# Residue replacements in a minibinder against a YdhG-like protein

The target is a YdhG-like domain-containing protein from Bacillota.

Target sequence: MTIEKPKTFQEYIERQDETKKEYLYQMEALLKEVLPDAKEKISWGMPTFYMEKNIIHFAAFKTHIGIYPGAKAIDVFKEDLQEYSTSKGAIRIPYQDPLPKKLIQMIALWCYTNRKKEK

Starting binder sequence: SSSDEEAERIIRRLASRWSPKERRIIRKALEKGRRLNAEGEDDKDDNASIRRALAADNPDFSEDDEDDD

Predicted starting complex, target first:
């Protein structure tokens, strides 16, 4: 049986275990608050905020949420991210930890302001 | 430029609701970004860094790479 990919944030989130849904809706809401003009799409199977270019992605995994702002953002915020598990392109937050709302919002805003295009 | 002015307006509005410490964090981050760009740091393909991180978090990702456009 082939499973179709979700096409909206709602489809993506509603497919997750019930215990994850509230956490994921919180993530969507905090990003929407700081990025009210960005569009929402699914890219690489992940909820993605987009304005001319991709700004930031997030995804649910078994034990953690992954946030994908890109390597440059993680480097810029590395001092503020010391308490979290990170890779070059991802931030990992276990579901038992509360979302660091303002830090995530700062990172997302930085990604938005730094995404300028040359014409 | 007018797009920079729009971004500054959004930052100023949001920062008025953040503490002085939080304002310092975002201001330092923005300054660091400008320094990296001015020093000629290559704009690396952030997509590549994200895809590599995703592959590490989800080992099923890279094998069934359907075009998501």
């Amino acid at each position: 049986m082939t499973i179709e990919k979700p096409k909206t944030f709602q489809e993506y989130i509603e497919r997750q275990d019930e215990t994850k849904k509230e956490y994921l809706y919180q993530m969507e809401a905090l990003l929407k608050e700081v990025l009210p003009d960005a569009k929402e799409k699914i890219s690489w199977g992940m909820p993605t905020f987009y304005m001319e270019k991709n700004i930031i992605h997030f995804a649910a995994f078994k034990t953690h949420i992954g946030i994908y702002p890109g390597a440059k953002a993680i480097d810029v915020f590395k001092e503020d991210l010391q308490e979290y598990s990170t890779s070059k392109g991802a931030i990992r937050i276990p579901y038992q930890d509360p979302l660091p709302k303002k830090l995530i919002q700062m990172i997302a805003l930085w990604c938005y302001t730094n995404r300028k295009k040359e014409k | 430029s007018s797009s920079d002015e729009e971004a500054e307006r959004i930052i100023r509005r949001l920062a008025s609701r953040w503490s002085p410490k939080e304002r310092r964090i975002i201001r330092k981050a923005l300054e660091k970004g400008r320094r990296l760009n001015a020093e000629g740091e290559d704009d690396k393909d952030d997509n590549a860094s994200i895809r590599r991180a995703l592959a590490a978090d989800n080992p099923d990702f890279s094998e069934d790479d359907e075009d998501d456009d």

Every structure described here, and every gain, loss or lack of change, is a computed prediction rather than a measurement.

## Candidate 1

With p.Arg17Gln + p.Asp45Glu + p.Asn47Tyr + p.Arg51Lys, the binder ranks better than the starting design and becomes the incumbent, on which further replacements are made.

In binder helix 3, Asn47 rests against target Trp44. Tyr47 keeps that contact, reaches target Asn54 and Arg115, and hydrogen-bonds to the Asn54 backbone. Binder Gln17 gains a backbone hydrogen bond to target Lys102. Lys51 meets target Trp44 as the arginine does, and position 45 remains unengaged. The tyrosine's reach is a plausible source of the gain, although its effect is not isolated.

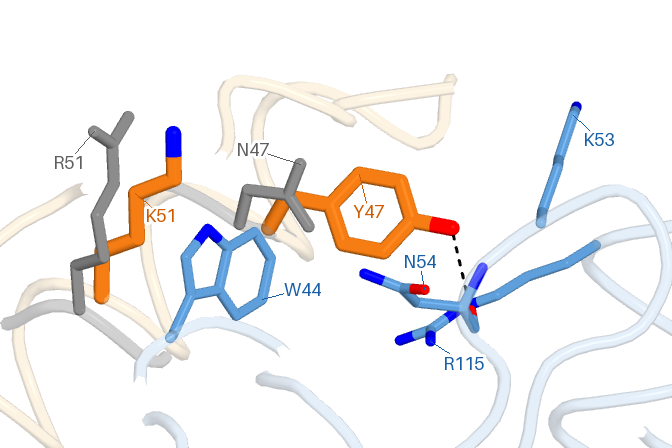
Replacements p.Asn47Tyr + p.Arg51Lys near target Trp44, Asn54 and Arg115, with old side chains gray, new ones orange and target residues blue. Each close-up shows one of several predicted models, with close polar atoms joined by dashes; the description keeps to bonds found in a majority of the models.

## Candidate 2

The combination p.Lys32Leu + p.Asp42Trp + p.Asp43Gly ranks worse, and the incumbent stays.

Binder Asp43 forms a salt bridge with target Lys53 and lies against Arg115; glycine does neither. Trp42 exchanges a backbone hydrogen bond to target Lys72 for packing against Lys72, Trp110 and Asn114, while Leu32 still meets target Val76. Removing acidic groups beside this basic patch probably costs more than the new packing returns.

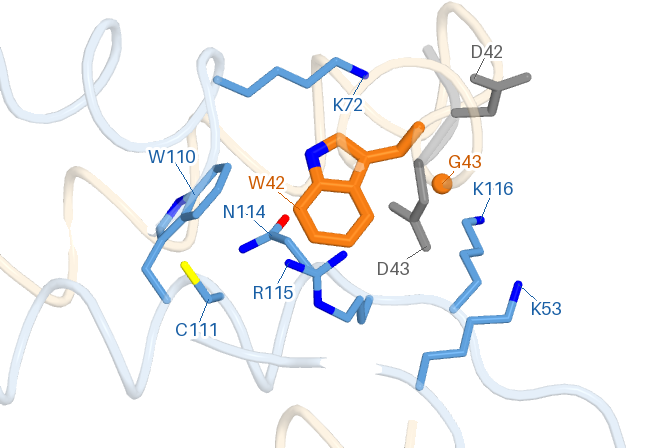
Replacements p.Asp42Trp + p.Asp43Gly near target Lys53, Lys72, Trp110 and Arg115.

## Candidate 3

On its own, p.Ser3Pro ranks about the same as the incumbent and is not retained.

Ser3, at the start of binder helix 1, touches target Lys116, whereas proline finds no lasting partner. This contact appears to matter little.

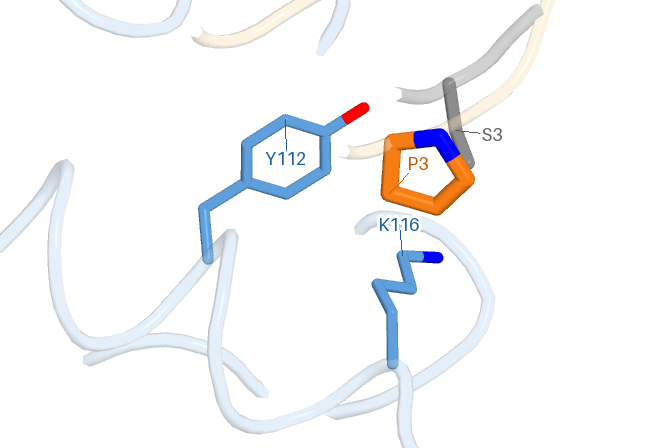
Replacement p.Ser3Pro near target Tyr112 and Lys116.

## Candidate 4

Introducing p.Leu14Thr + p.Tyr47Thr + p.Asn58Phe gives a candidate that ranks worse and is set aside.

Leu14 in binder helix 1 sits against target Val34, which the smaller, more polar threonine only grazes. Thr47 keeps target Trp44 but loses Asn54 and Arg115. In a binder loop, Phe58 adds target Ala59 to an existing contact with Phe61, apparently too little to offset the shortened side chains.

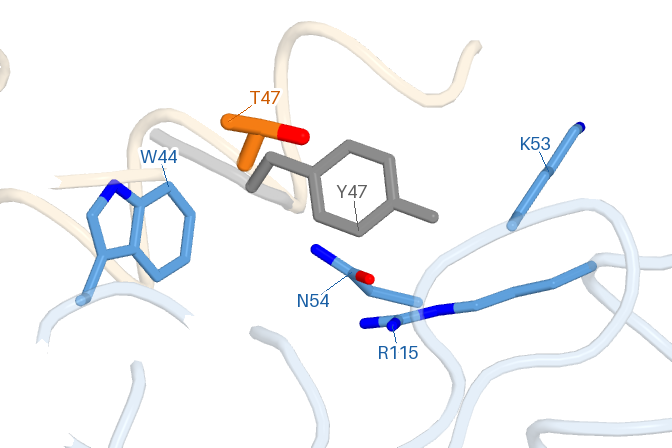
Replacement p.Tyr47Thr near target Trp44, Asn54 and Arg115.

## Candidate 5

Against the incumbent, p.Asp42Ser + p.Asp46Glu + p.Tyr47Asn ranks worse, so nothing carries forward.

Asp46 in binder helix 3 fits against target Gly70 and pairs with Arg115. Glutamate loses both while keeping hydrogen bonds to the target backbone at Ala71 and Lys72, suggesting that length matters as well as charge. Asn47 gives up target Asn54 and Arg115, and Ser42 loses the bond to target Lys72. Any of these losses could contribute.

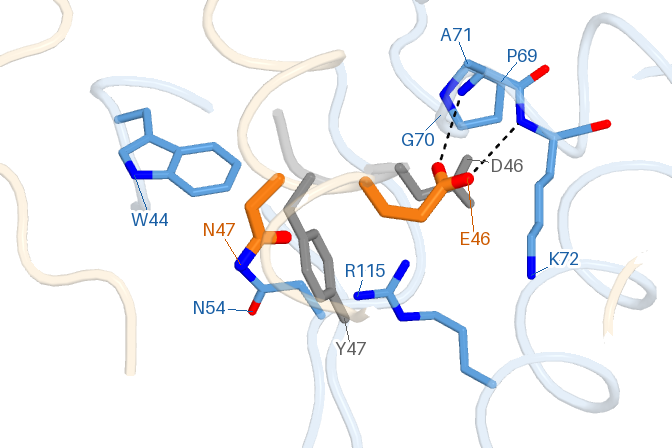
Replacements p.Asp46Glu + p.Tyr47Asn near target Trp44, Gly70, Lys72 and Arg115.

## Candidate 6

The set p.Gln17Asp + p.Trp18Leu + p.Leu36Glu + p.Lys51Tyr ranks far worse and is dropped.

The candidate cannot be placed reliably on the target, so only the old contacts offer clues. Binder Gln17 bonds to target Lys102, Trp18 covers target Lys102 and Met106, and Leu36 and Lys51 meet target Lys72 and Trp44, respectively. Losing the broad indole ring is one possible cause.

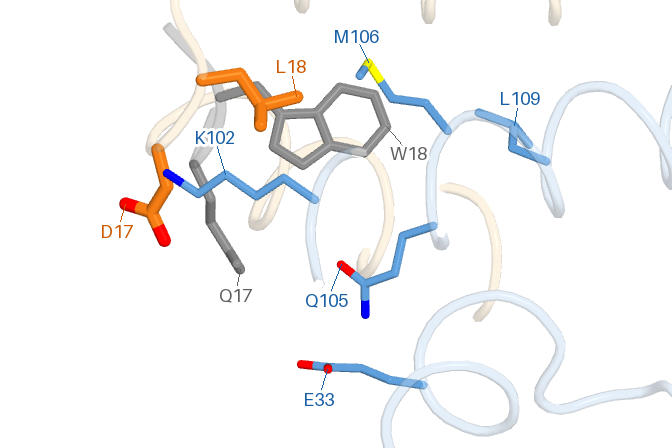
Replacements p.Gln17Asp + p.Trp18Leu near target Glu33, Lys102 and Met106.

## Candidate 7

With p.Trp18Tyr + p.Asp57Leu + p.Asp65Gln, the design ranks far worse, leaving the incumbent in place.

No dependable binding arrangement emerges. In the incumbent's helix 3, Asp57 touches target Phe61, hydrogen-bonds to Tyr68 and forms a salt bridge with Arg92. Leucine can supply neither polar interaction. Binder Asp65 only brushes target Trp44, making positions 18 and 57 the likelier causes.

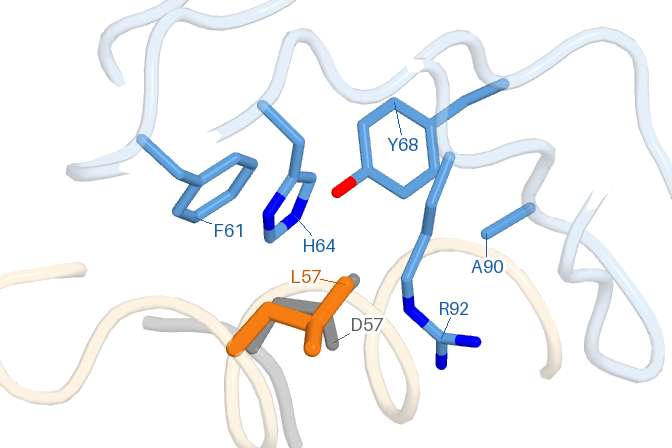
Replacement p.Asp57Leu near target Phe61, Tyr68 and Arg92.

## Candidate 8

Together, p.Asp42Tyr + p.Ala53Tyr + p.Asp65Met rank far worse and are discarded.

Ala53 in binder helix 3 lies close against target Tyr68 and Gly89, where a tyrosine ring may not fit. The backbone bond from binder Asp42 to target Lys72 is also at risk. The modelled complex is too uncertain to confirm either explanation.

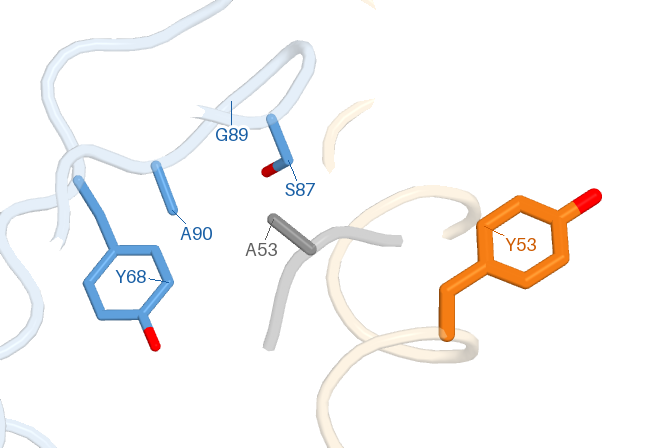
Replacement p.Ala53Tyr, laid onto the incumbent's pose, near target Tyr68, Gly89 and Ala90.

## Candidate 9

The combination p.Ser3Pro + p.Glu22Asp + p.Asn58Asp ranks better and becomes the incumbent.

Locally, little changes. Pro3 touches target Lys116, Asp58 stays against target Phe61, and Asp22 in helix 2 preserves the salt bridge to target Lys102 with less packing. Elsewhere, binder Gln17 and Trp18 gain hydrogen bonds to target Lys101 and Gln105, respectively, and binder Arg13 meets target Pro36. These adjustments may explain the gain. Since p.Ser3Pro alone is neutral, the aspartates or the combination seem responsible.

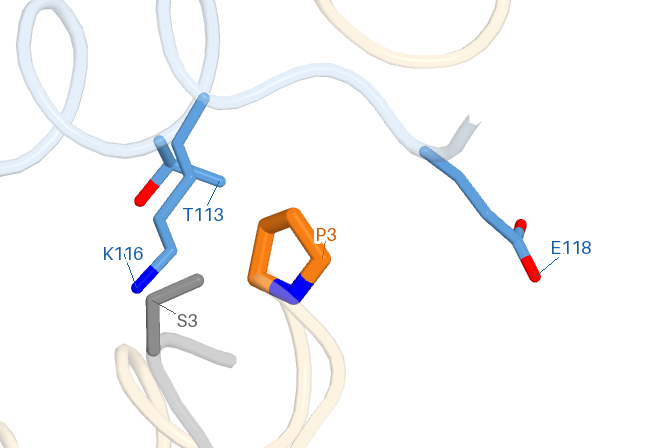
Replacement p.Ser3Pro near target Thr113, Lys116 and Glu118, with the old binder laid onto the new pose.

## Candidate 10

A candidate carrying p.Ile11Lys + p.Asp46Glu + p.Glu66Ala ranks far worse and is not kept.

Glu46 again loses target Gly70 and Arg115, along with a salt bridge to Lys72. Lys11 still touches target Leu109 but brings a charge to a hydrophobic contact, while position 66 remains peripheral. The hydrogen bonds to target Lys101 and Gln105 also disappear. The repeated loss of contacts suggests that position 46 suits the shorter acid.

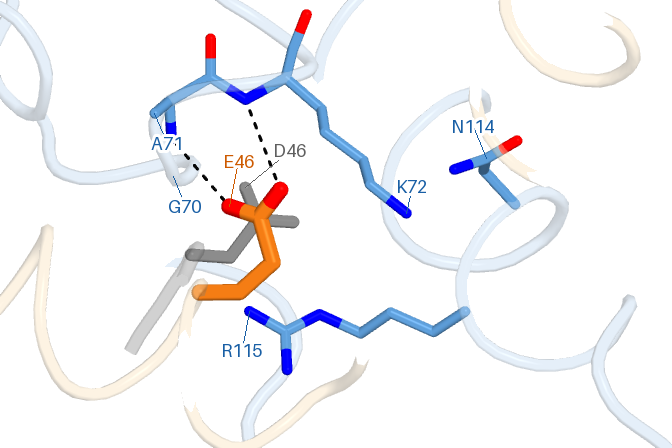
Replacement p.Asp46Glu near target Gly70, Lys72 and Arg115.

## Candidate 11

After p.Lys32Phe + p.Ser49Thr + p.Leu54Val + p.Asp57Trp, the binder ranks far worse, and the incumbent stands.

Its position on the target is unresolved. In the incumbent, Ser49 bonds to the backbone of target Ala71, Leu54 rests on target Met46 and Tyr68, and Asp57 pairs with target Arg92. Tryptophan replaces that charge with bulk, and β-branched threonine and valine tend to suit helices poorly, so helix 3 may no longer seat properly.

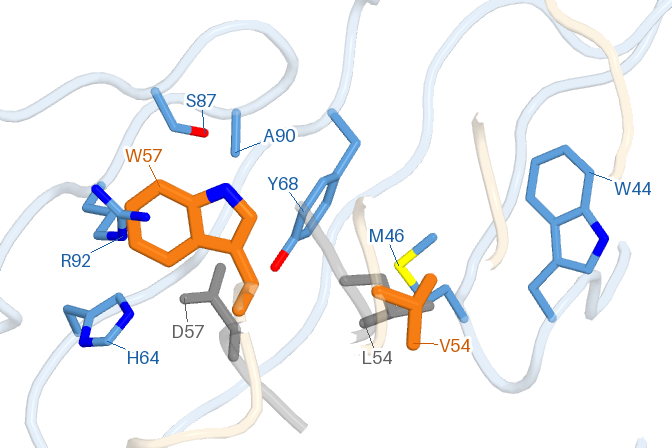
Replacements p.Leu54Val + p.Asp57Trp, laid onto the incumbent's pose, near target Met46, Tyr68 and Arg92.

## Candidate 12

The single replacement p.Arg13Lys ranks worse, so arginine stays.

Arg13 in binder helix 1 hydrogen-bonds to the backbone of target Glu33 and lies against Pro36. Lysine only skims Glu33, and some distant contacts of binder Tyr47 and Ile50 also lapse. Because charge is conserved, arginine's longer reach and flat, hydrogen-bonding guanidinium group probably make the difference.

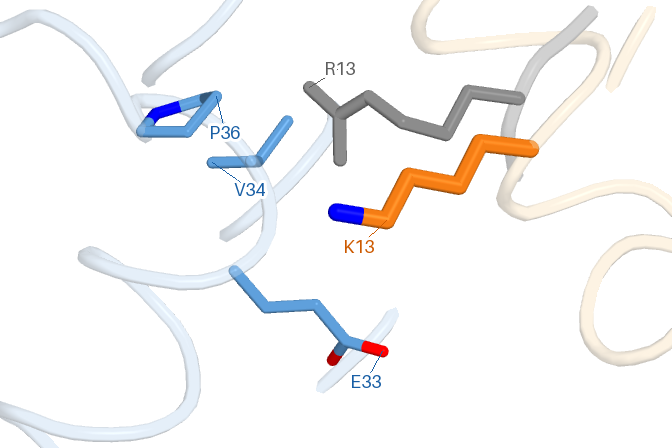
Replacement p.Arg13Lys near target Glu33, Val34 and Pro36.

## Candidate 13

With p.Leu14Met alone, the candidate ranks better and takes over as incumbent.

Leucine touches target Glu33 and Val34, whereas methionine keeps only Glu33, so its own contacts do not explain the gain. However, binder Arg13 now bonds to the backbone of target Val34, binder Trp18 settles against that valine, and binder Ile26 reaches target Trp110. The flexible, unbranched methionine may let its neighbors fit more closely, outweighing a lost salt bridge between binder Asp46 and target Lys72.

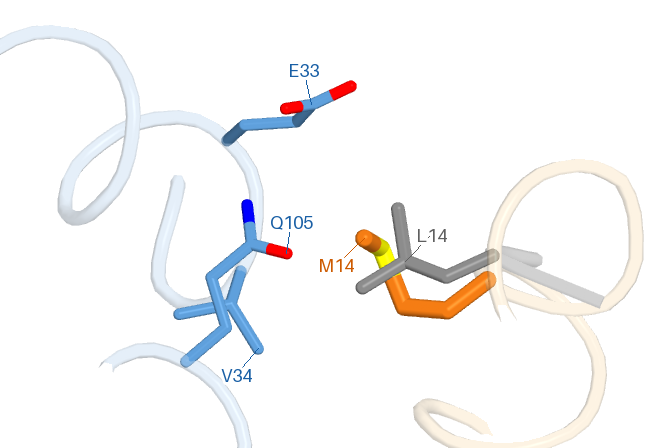
Replacement p.Leu14Met near target Glu33, Val34 and Gln105.

## Candidate 14

Introducing p.Lys32Arg leaves the ranking essentially unchanged, and lysine is retained.

From binder helix 2, arginine maintains contact with target Val76 and adds a salt bridge to Asp75. Meanwhile, binder Ile11 and Leu36 lose target Leu109 and Lys72, respectively. The new ion pair and the lost packing may cancel.

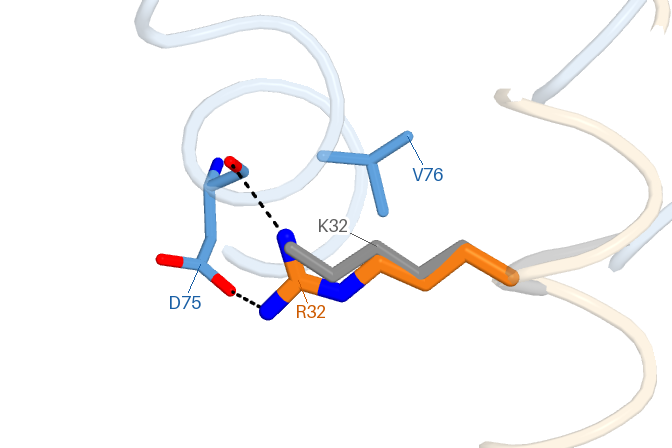
Replacement p.Lys32Arg near target Asp75 and Val76.

## Candidate 15

The set p.Ile26Val + p.Ala29Ser + p.Glu66Ile + p.Asp67Thr ranks far worse and is set aside.

Ile26 in binder helix 2 spans target Met106, Leu109 and Trp110; valine reaches only Met106. Ser29 preserves alanine's contacts but puts a hydroxyl beside target Phe77. In the binder's tail, Ile66 trades a salt bridge with target Lys5 for contact with Trp44, and position 67 stays marginal. A poorer hydrophobic fit along helix 2 plausibly contributes.

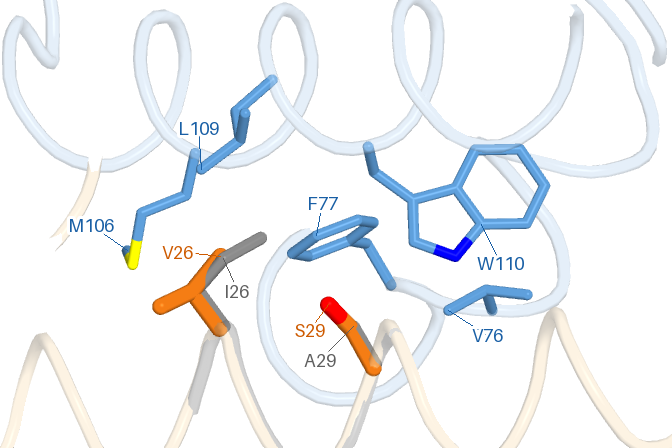
Replacements p.Ile26Val + p.Ala29Ser near target Phe77, Met106, Leu109 and Trp110.

## Candidate 16

Relative to the incumbent, p.Leu30Lys + p.Asp42Lys + p.Ile50Met ranks far worse and is dropped.

Leu30 in binder helix 2 covers target Trp110 and Thr113, whereas lysine scarcely reaches Trp110. Lys42 loses the backbone bond to target Lys72 and may repel that residue. Met50 gains target Met46 but leaves Pro69 and Gly70. The damage may therefore be spread across the interface.

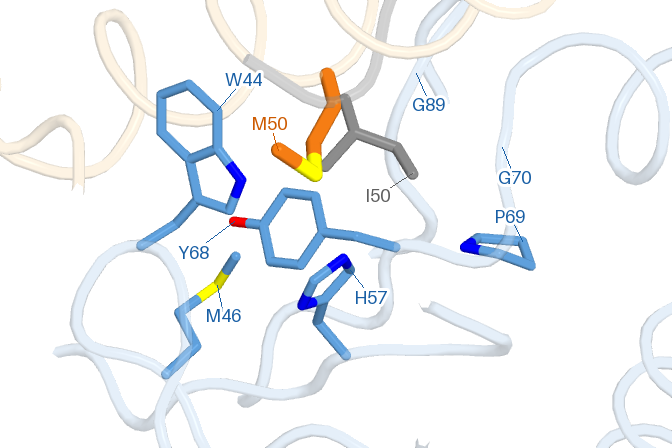
Replacement p.Ile50Met near target Trp44, Met46, Tyr68, Pro69 and Gly70.

## Candidate 17

Combining p.Ala7Tyr + p.Asp46Met + p.Leu54Asp yields a design that ranks far worse and is not adopted.

There is no trustworthy model of the new contacts. Methionine cannot reproduce the salt bridge from binder Asp46 to target Arg115, and Asp54 would put a charge against target Met46 and Tyr68. Both mismatches are plausible causes. Binder Ala7 only grazes target Leu109 and Thr113, though tyrosine could crowd them.

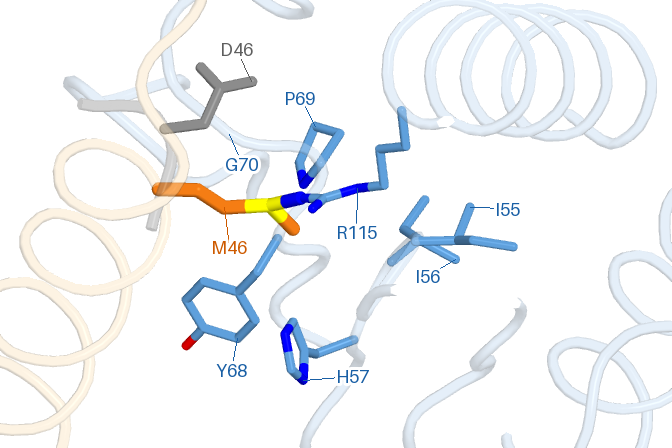
Replacement p.Asp46Met near target His57, Tyr68, Gly70 and Arg115.

## Candidate 18

With p.Trp18Tyr + p.Ile25Tyr + p.Asp42Ala + p.Ile50Val, the candidate ranks far worse, and the incumbent remains.

Tyr18 keeps target Lys102 and the hydrogen bond to Gln105 but loses hydrophobic Val34, Met106 and Leu109. Val50 retains target Trp44 and Tyr68 while losing His57, Pro69 and Gly70, and Ala42 releases target Lys72. Tyr25 gains target Phe77 and a hydrogen bond to Asp80, apparently insufficient compensation for the smaller side chains.

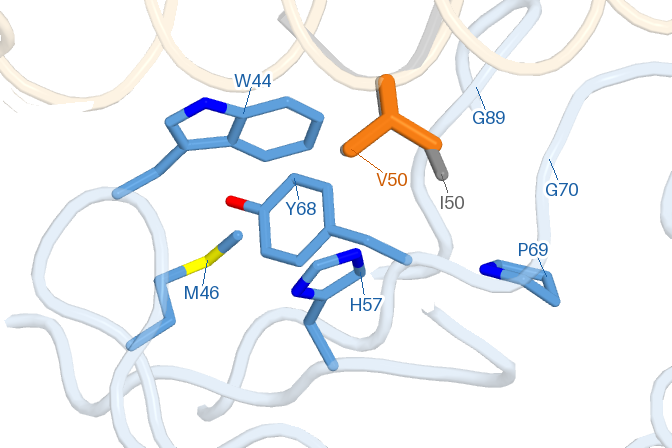
Replacement p.Ile50Val near target Trp44, His57, Tyr68, Pro69 and Gly70.

## Candidate 19

The replacement p.Asp68Met ranks roughly level with the incumbent and is not carried forward.

In the binder's tail, a backbone hydrogen bond to target Lys41 gives way to contact with Ser43, and binder Ile11 loses target Leu109. This tail position seems to tolerate quite different chemistry.

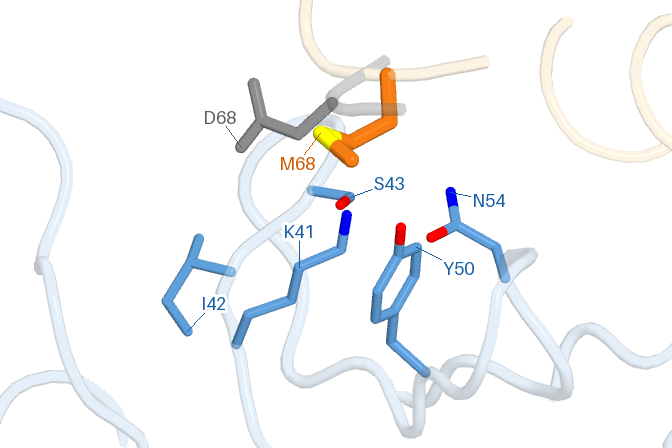
Replacement p.Asp68Met near target Lys41 and Ser43.

## The resulting design

Candidate 13 is the overall best, ranking far better than the start with a confidently predicted interface. It carries p.Ser3Pro + p.Leu14Met + p.Arg17Gln + p.Glu22Asp + p.Asp45Glu + p.Asn47Tyr + p.Arg51Lys + p.Asn58Asp.

Final binder sequence: SSPDEEAERIIRRMASQWSPKDRRIIRKALEKGRRLNAEGEDDKEDYASIKRALAADDPDFSEDDEDDD

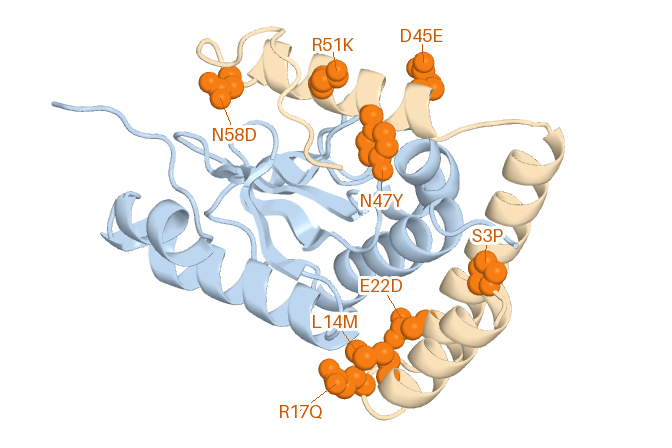
The final complex, with the target pale blue, the binder pale orange and side chains that differ from the start as orange spheres.

## What the target wants from a binder

Along binder helix 1, the predictions favor arginine over lysine at position 13 and methionine over leucine at position 14, both near target Glu33 and Val34. Single replacements support these preferences; those that follow are inferred from contacts and grouped replacements.

The target's hydrophobic face at Met106, Leu109 and Trp110 appears to want full coverage by binder Trp18, Ile26 and Leu30. Its basic patch of Lys53, Lys72 and Arg115 favors binder Asp42, Asp43 and Asp46, with the short acid preferred at 46. Along helix 3, the predictions favor a far-reaching aromatic Tyr47, hydrophobic Ile50 and Leu54, a small Ala53 beside target Gly89, and an acidic Asp57 facing target Tyr68 and Arg92.

The predictions disfavor shrinking the large hydrophobic side chains, putting charges in their place, removing those aspartates or crowding position 53. The single replacements at binder positions 3, 32 and 68 make little difference, even when one adds a salt bridge: a new contact must be weighed against what changes elsewhere.